# Substitutions in a nanobody against a Lachnospiraceae phage protein

The target is a phage protein from Lachnospiraceae: MSELEMNGSIVQLNFGMGFLRRINREVSIPVDGAPGLKEDVGLRYAVGGLLEGDVNTLVNVLYTANTNCEQRVTKDFIDKFIEDETTDIDKVFEDVLGFLKNSNATKKGTISAIENVEKANKLREAKLKAQMEAMA

The starting nanobody, numbered sequentially along its chain: QVQLVESGGGLVRTGGSLRLSCAASGSIPFIFSAKWYRQAPGLQREWIATIYSSGNTDYASSVEGRFTGSRENEETVYLYLNNLEPEDTAVYYCEVLALLSLSYYWGQGTQVTVSS

Predicted complex (target, then binder):
């Protein structure tokens, strides 16, 4: 059980199996080479969005993690927290990524998604460098 | 194989509007996120917009309020250019991340020319 202060209240966040199932089902994609089969990849997408600084993803992750908690908040409540000029948004992104890395339900999927994004970035940088050298 | 194709550019008068699109030719993995850049002659490439996987968008200050990025689906993104000025003349590029293939794609660009 994790928590964050939002708008003067302590908001509980549960990154357990309920969160994992809900977030994963938000994005389903076809399995390559297996017509008719789909894979639930919502955690991968959520981690990717967090790494890119996508505030809509941040709101959705916070809301979904709060869904299994006894005292729930609305998306509007979370929106106001994000919009508040006193909120250190970069720290919120880092805290949420930390919660995902530390929960048994999400730790391995989160680390795998981070590694996938890092691999994609390295390939992008190598491709850009090769293009610059060809132009010189 | 898979190529990303920008289209919708052209010649337009000052104050005019254009819609640029960015789509794959052939089988493309689902688009996770997209960025729009532009490059005017003799200048460095300038980031102008990000369209996130959620559909949220961010803009460079030079185009905010005039340009709107959006996505139609997992295969196509748009950039709406409004109130165009001669300084917007450039080649516009789209770069996408396809998270399934762990690949970035970008195309050859589409020319936008704004006349006075």

All structures and binding effects here are predictions, with no measurements behind them.

## Trial 1: p.Phe32Leu + p.Leu97Arg + p.Leu99Ile

Q: With the starting nanobody as the template, what do a smaller CDR1 side chain and two CDR3 substitutions do?

A: Computed binding holds about level, and the template stays. Binder Arg97 forms a salt bridge with target Glu52, which leucine only grazed, and a hydrogen bond to target Asn121. Binder Leu32 loses phenylalanine's contact with Glu52, while Ile99 trades target Arg44 for Val41. Gains and losses may cancel.

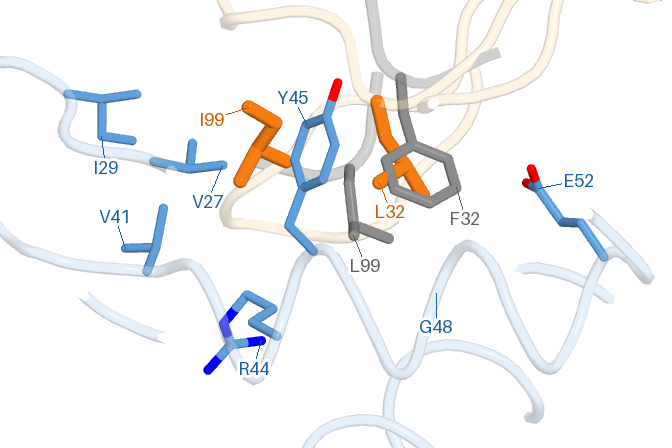
p.Phe32Leu + p.Leu99Ile near target Val41, Tyr45 and Glu52, with old side chains gray, new ones orange and target residues blue. Throughout, dashed lines are the polar contacts of just the one model drawn; the discussion ignores those that don't recur across predictions.

## Trial 2: p.Tyr52Lys + p.Ser53Lys + p.Leu99Ile

Q: How do two lysines in CDR2 fare alongside isoleucine in CDR3?

A: Computed binding goes down sharply, and no reliable complex emerges. In the template, Tyr52 rests against target Glu52 and Asp54, and Ser53 skims target Gly49, Asp54 and Thr57. Nearby acids might seem to invite lysine, but position 53 may lack the room.

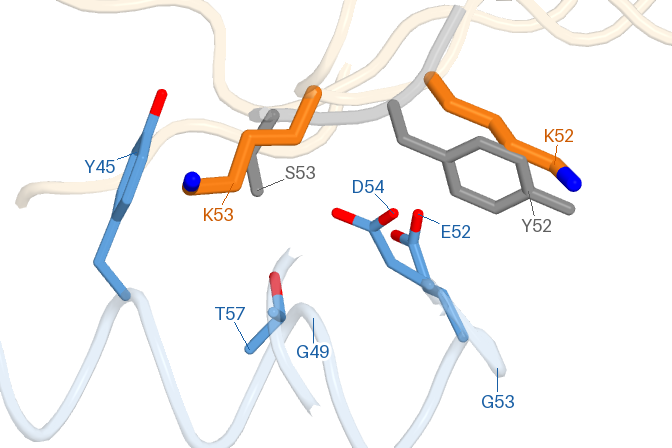
p.Tyr52Lys + p.Ser53Lys beside target Gly49, Glu52, Asp54 and Thr57.

## Trial 3: p.Phe32Leu

Q: What does this CDR1 leucine do alone?

A: It sends computed binding down and leaves the binder's placement uncertain. The template's Phe32 covers Tyr45, Gly48 and Glu52 on a target helix. A flat ring suits the surface exposed by glycine, and the accompanying substitutions in trial 1 probably compensate for its loss.

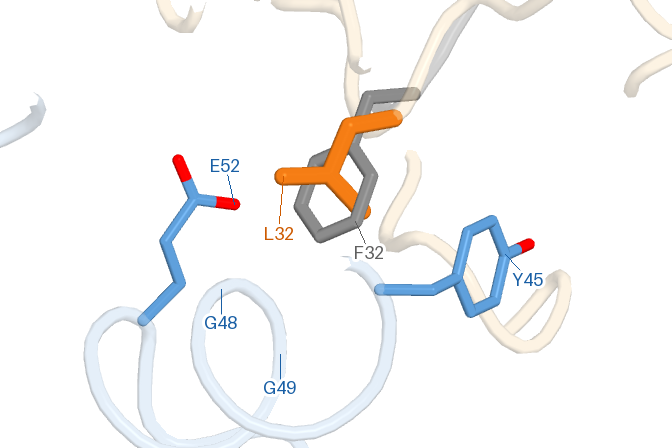
p.Phe32Leu with target Tyr45, Gly48, Gly49 and Glu52.

## Trial 4: p.Phe30Met + p.Phe32Leu + p.Leu99Gln

Q: What if both CDR1 phenylalanines change and position 99 turns polar?

A: Computed binding drops steeply, with no dependable structure to inspect. The template's Phe30 touches target Ile29 and Pro30, and its Leu99 lies against target Arg44 and Tyr45. Changing these along with Phe32 plausibly erodes a shared hydrophobic patch.

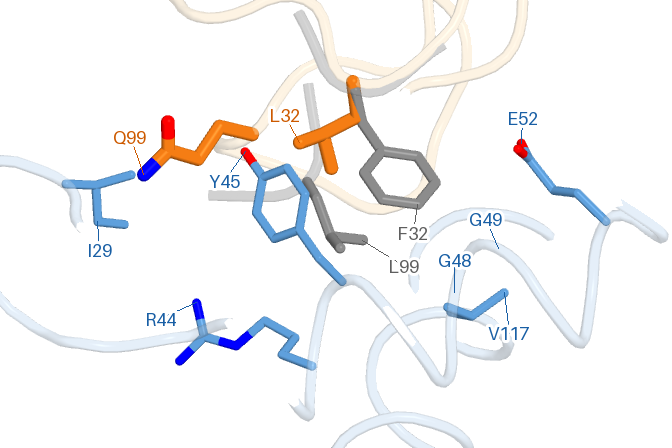
p.Phe32Leu + p.Leu99Gln overlaid on the template's pose, near target Arg44, Tyr45 and Gly48.

## Trial 5: p.Phe30Ile + p.Leu102Arg + p.Tyr104Asn

Q: How does a more polar CDR3 combine with isoleucine in CDR1?

A: Computed binding goes far down, and the binder cannot be placed with confidence. In the template, Leu102 meets target Asn116, while Tyr104 lies along target Ala120, Asn121 and Arg124. Asparagine probably cannot span that surface, though any of the three substitutions could contribute.

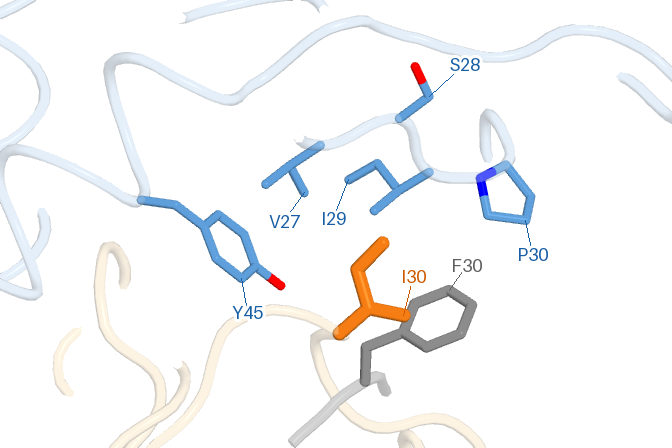
p.Phe30Ile overlaid on the template's pose, near target Val27, Ile29 and Pro30.

## Trial 6: p.Ser27Ile

Q: What happens when a small polar CDR1 residue becomes hydrophobic?

A: Computed binding goes down, and the bound arrangement becomes unclear. Binder Ser27 has no lasting contact with the target, so contacts do not explain this result. The starting nanobody remains the template.

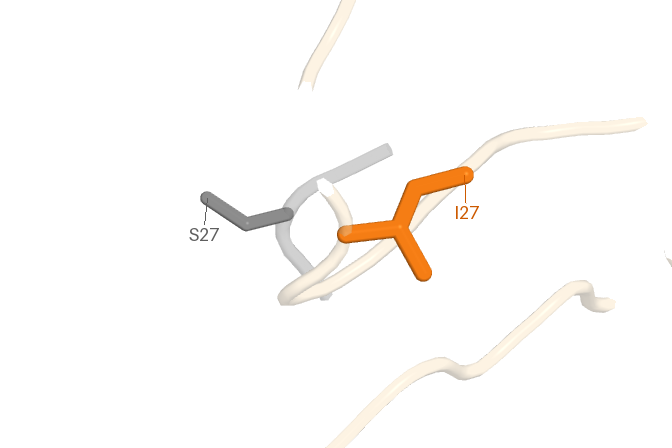
p.Ser27Ile, with no target residue close enough to draw.

## Trial 7: p.Leu100Ser + p.Leu102Phe

Q: What comes of making one CDR3 leucine small and another aromatic?

A: Computed binding goes up, and both substitutions enter the template. Where Leu102 touched only target Asn116, Phe102 also reaches target Arg44, Ala113 and Val117. Binder Ser100 gives up leucine's contact with target Ile29 but gains a backbone hydrogen bond to Arg44. The broad ring probably fills the space between target helices better, although this trial cannot divide the credit.

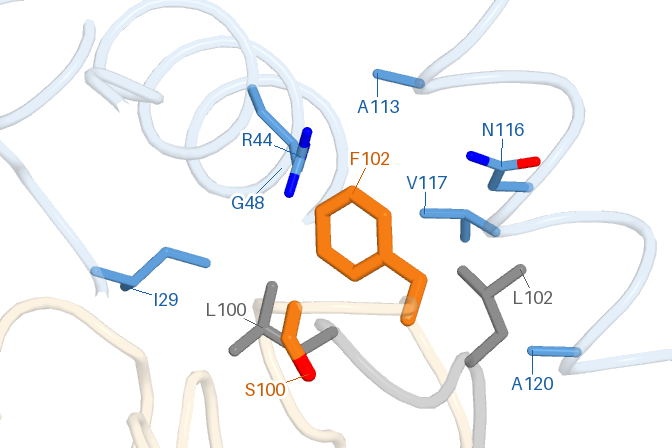
p.Leu100Ser + p.Leu102Phe among target Ile29, Arg44, Ala113, Asn116 and Val117.

## Trial 8: p.Leu97Arg

Q: What does arginine at CDR3 position 97 do as a single substitution?

A: It takes computed binding up, and Arg97 is carried forward. Leucine had no consistent partner here, whereas arginine makes a salt bridge with target Glu52 and a hydrogen bond to target Asn121. Its length and charged tip appear to suit polar groups on separate helices, which leucine cannot satisfy.

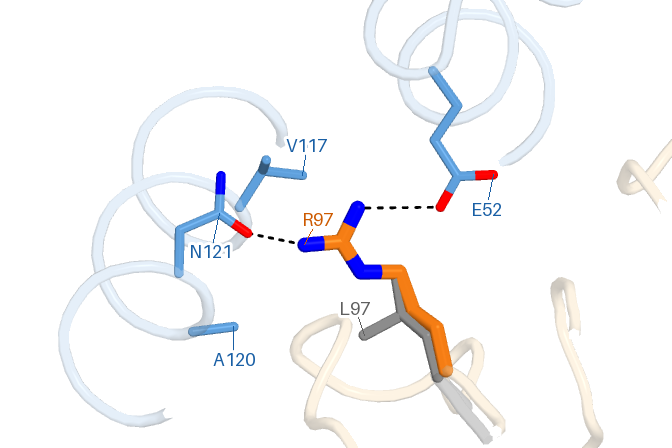
p.Leu97Arg with target Glu52, Val117, Ala120 and Asn121.

## Trial 9: p.Phe32Leu + p.Tyr52Lys + p.Leu99Ile

Q: How does the template respond to a substitution in each CDR?

A: Computed binding is essentially unchanged, so none is kept. Binder Leu32 and Lys52 both lose the contact their aromatic predecessors made with target Glu52, and Ile99 lets go of target Ile29 and Arg44 while reaching Val41. New hydrogen bonds from binder Ser53 to target Asp54 and Thr57 may offset the losses.

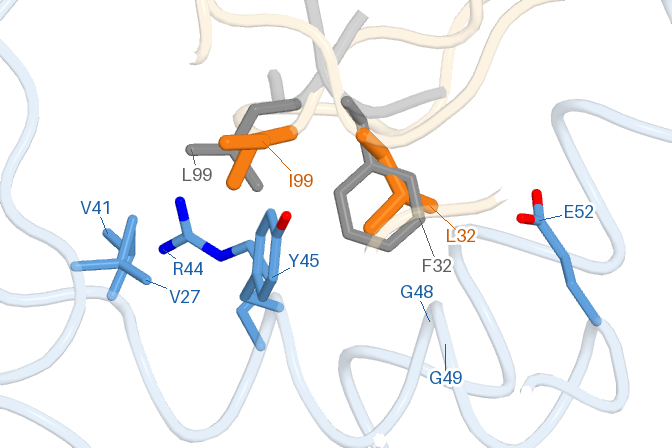
p.Phe32Leu + p.Leu99Ile near target Val41, Arg44, Tyr45 and Glu52.

## Trial 10: p.Tyr52Lys + p.Phe102Leu

Q: What if lysine at 52 accompanies a return to leucine at 102?

A: Computed binding falls a long way. Binder Leu102 retains target Arg44 and Val117 but misses Gly48 and Ala113, which the ring reached. Binder Lys52 keeps tyrosine's partners, yet the salt bridge from binder Arg97 to target Glu52 disappears. Since trial 9 tolerates Lys52, losing Phe102 is the likelier cause.

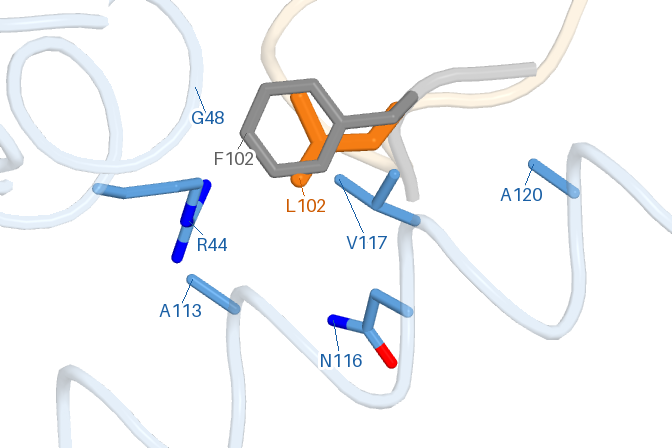
p.Phe102Leu beside target Arg44, Gly48, Ala113 and Val117.

## Trial 11: p.Ser54Arg + p.Glu95Val

Q: What follows from adding a positive charge to CDR2 and removing a negative one from CDR3?

A: Computed binding goes down. Binder Arg54 gains a salt bridge with target Glu26, but serine's side-chain hydrogen bonds to target Asp54 and Asn56 are gone. Binder Val95 loses glutamate's salt bridge with target Arg124. The new charge pair apparently does not repay these losses.

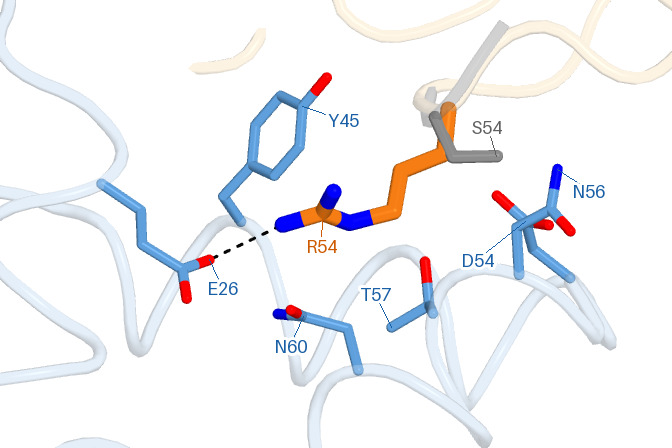
p.Ser54Arg with target Glu26, Asp54, Asn56 and Asn60.

## Trial 12: p.Leu99Ile

Q: Does side-chain branching matter at CDR3 position 99?

A: Computed binding hardly moves, and the template keeps leucine. Isoleucine sits against the same target residues, Ile29, Arg44 and Tyr45, though a backbone hydrogen bond to Arg44 is lost. Either hydrophobic shape seems adequate.

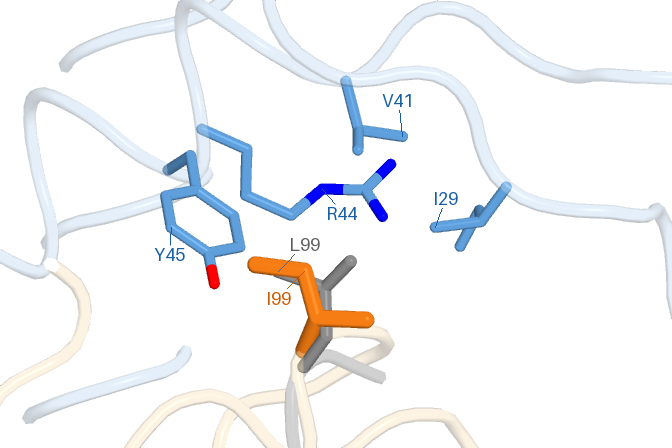
p.Leu99Ile near target Ile29, Val41, Arg44 and Tyr45.

## Trial 13: p.Ser27Ile + p.Phe102Leu

Q: How does leucine at 102 fare with isoleucine in CDR1?

A: The pair drives computed binding far down. Binder position 27 stays clear of the target, while Leu102 again misses target Gly48 and Ala113. That fits a need for the ring, but p.Ser27Ile is itself unfavorable in trial 6 and may share the blame.

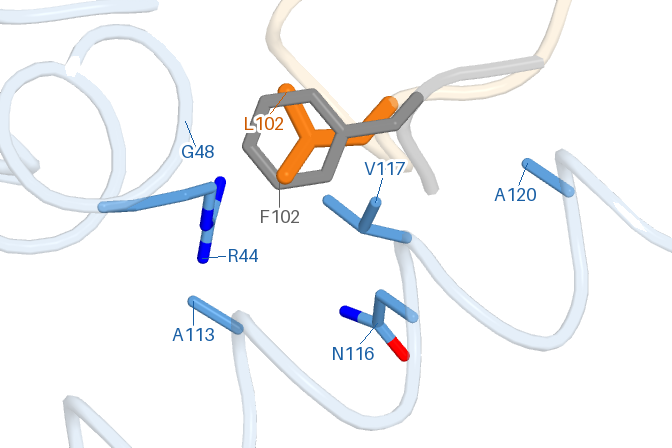
p.Phe102Leu among target Arg44, Gly48, Ala113 and Val117.

## Trial 14: p.Ile28Gly + p.Phe32Leu + p.Tyr52Lys

Q: What happens when a CDR1 glycine joins leucine at 32 and lysine at 52?

A: Computed binding goes up, and all three join the template. Binder Lys52 leaves target Glu52, stays against Asp54 and hydrogen-bonds to the backbone of target Gly53. Binder Leu32 keeps target Tyr45 and Gly48 while losing Gly49 and Glu52, and binder Ser53 gains hydrogen bonds to target Asp54 and Thr57.

Neither isoleucine nor glycine at 28 makes a stable target contact. Comparison with trial 9 hints that glycine helps, perhaps by freeing the loop's backbone, but it is never tested alone.

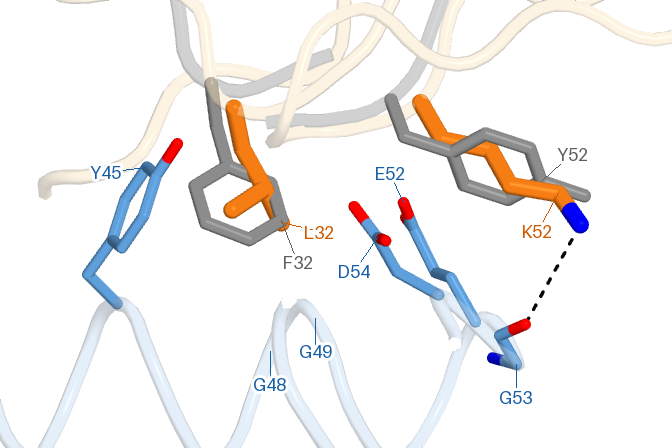
p.Phe32Leu + p.Tyr52Lys beside target Tyr45, Gly48, Gly53 and Asp54.

## Trial 15: p.Lys52Arg + p.Arg97Leu + p.Phe102Leu

Q: What if two original CDR3 leucines return, with arginine at 52?

A: Computed binding goes down heavily. Binder Leu97 cannot make arginine's polar links to target Glu52 and Asn121, and Leu102 loses target Gly48. At binder position 52, the hydrogen bond shifts from the backbone of target Gly53 to that of Glu52. Earlier trials suggest the CDR3 losses matter most.

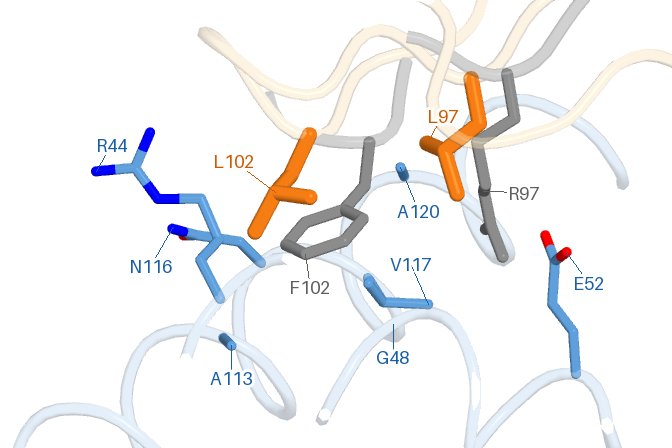
p.Arg97Leu + p.Phe102Leu near target Gly48, Glu52 and Val117.

## Trial 16: p.Ser53Tyr

Q: How does an aromatic ring compare with serine at CDR2 position 53?

A: With tyrosine, computed binding goes down. It spreads across target Tyr45, Gly48, Gly49, Glu52 and Asp54, but sacrifices serine's hydrogen bonds to target Asp54 and Thr57. Binder Ser33 and Lys52 also lose hydrogen bonds. The bulk seems to buy packing by displacing a polar network.

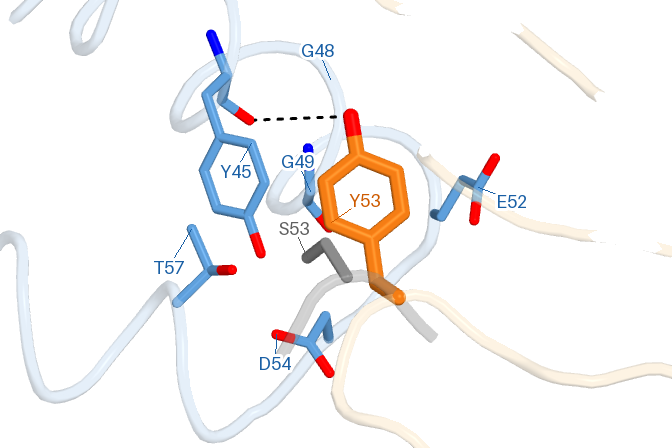
p.Ser53Tyr with target Tyr45, Gly49, Asp54 and Thr57.

## Trial 17: p.Leu99Asp

Q: What does a negative charge do at CDR3 position 99?

A: Computed binding plunges, leaving no trustworthy model of the complex. The template's Leu99 leans on target Arg44 and Tyr45. Aspartate could in principle pair with arginine, but this site probably rewards nonpolar contact, consistent with its tolerance of isoleucine.

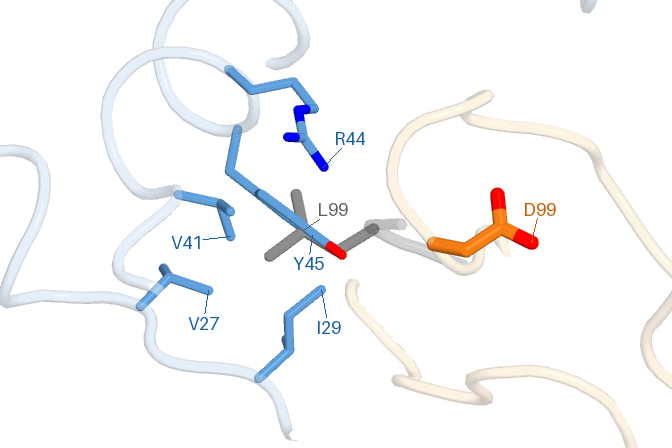
p.Leu99Asp near target Val41, Arg44 and Tyr45.

## Trial 18: p.Ser33Tyr + p.Lys52Arg + p.Phe102Arg

Q: What results from a CDR1 tyrosine and arginines in the other two CDRs?

A: Computed binding goes far down, and no bound position is convincing. In the template, Ser33 hydrogen-bonds to target Glu52, Lys52 to target Gly53, and Phe102 nestles beside target Arg44. Crowding at 33 or charge repulsion at 102 could be responsible, but the effects cannot be separated.

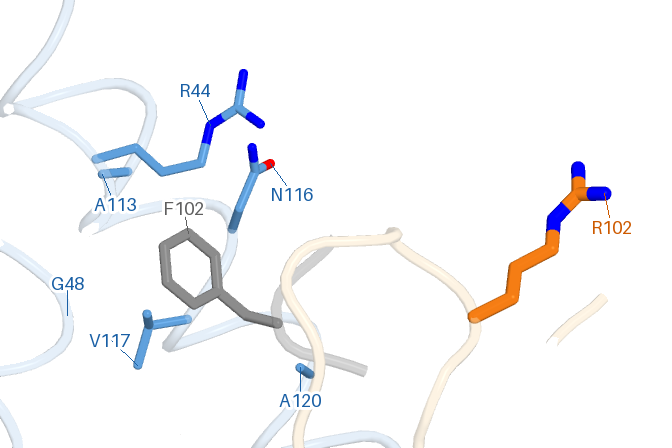
p.Phe102Arg overlaid on the template's pose, near target Arg44, Ala113 and Val117.

## The final design: p.Ile28Gly + p.Phe32Leu + p.Tyr52Lys + p.Leu97Arg + p.Leu100Ser + p.Leu102Phe

The best design is the template from trial 14. Its computed binding is far above that of the starting nanobody, and its interface is confidently predicted.

Its sequence: QVQLVESGGGLVRTGGSLRLSCAASGSGPFILSAKWYRQAPGLQREWIATIKSSGNTDYASSVEGRFTGSRENEETVYLYLNNLEPEDTAVYYCEVRALSSFSYYWGQGTQVTVSS

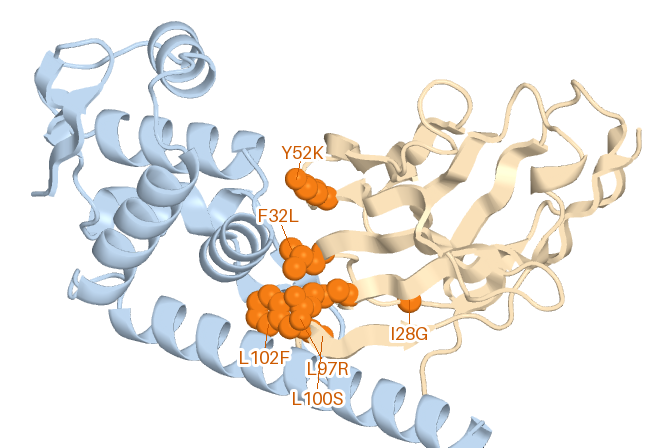
The final complex, with the target pale blue, the binder pale orange and side chains that differ from the start as orange spheres.

## What this target wants from a binder

The predictions favor a CDR3 that combines packing with matched charges. That means phenylalanine at 102, between target Arg44, Gly48, Ala113 and Val117, and leucine or isoleucine at 99, against target Tyr45. Arginine at 97, reaching target Glu52 and Asn121, is the only gain shown by a lone substitution. Binder Glu95 and Tyr104 both engage target Arg124 and appear worth keeping.

In CDR1 and CDR2, the models favor hydrophobic residues at 30 and 32 against target Tyr45, and small hydrogen-bonding serines at 33, 53 and 54 facing the target stretch from Glu52 to Thr57. Binder Leu32 and Lys52 bring a predicted gain only in the combination that includes Gly28.

The predictions argue against aspartate at 99, bulk at 53 and isoleucine at 27, and every combination that replaces Phe102 fares poorly. An opposite charge nearby seems insufficient reason to add a charged side chain, which must also fit without disturbing the packing and hydrogen bonds around it.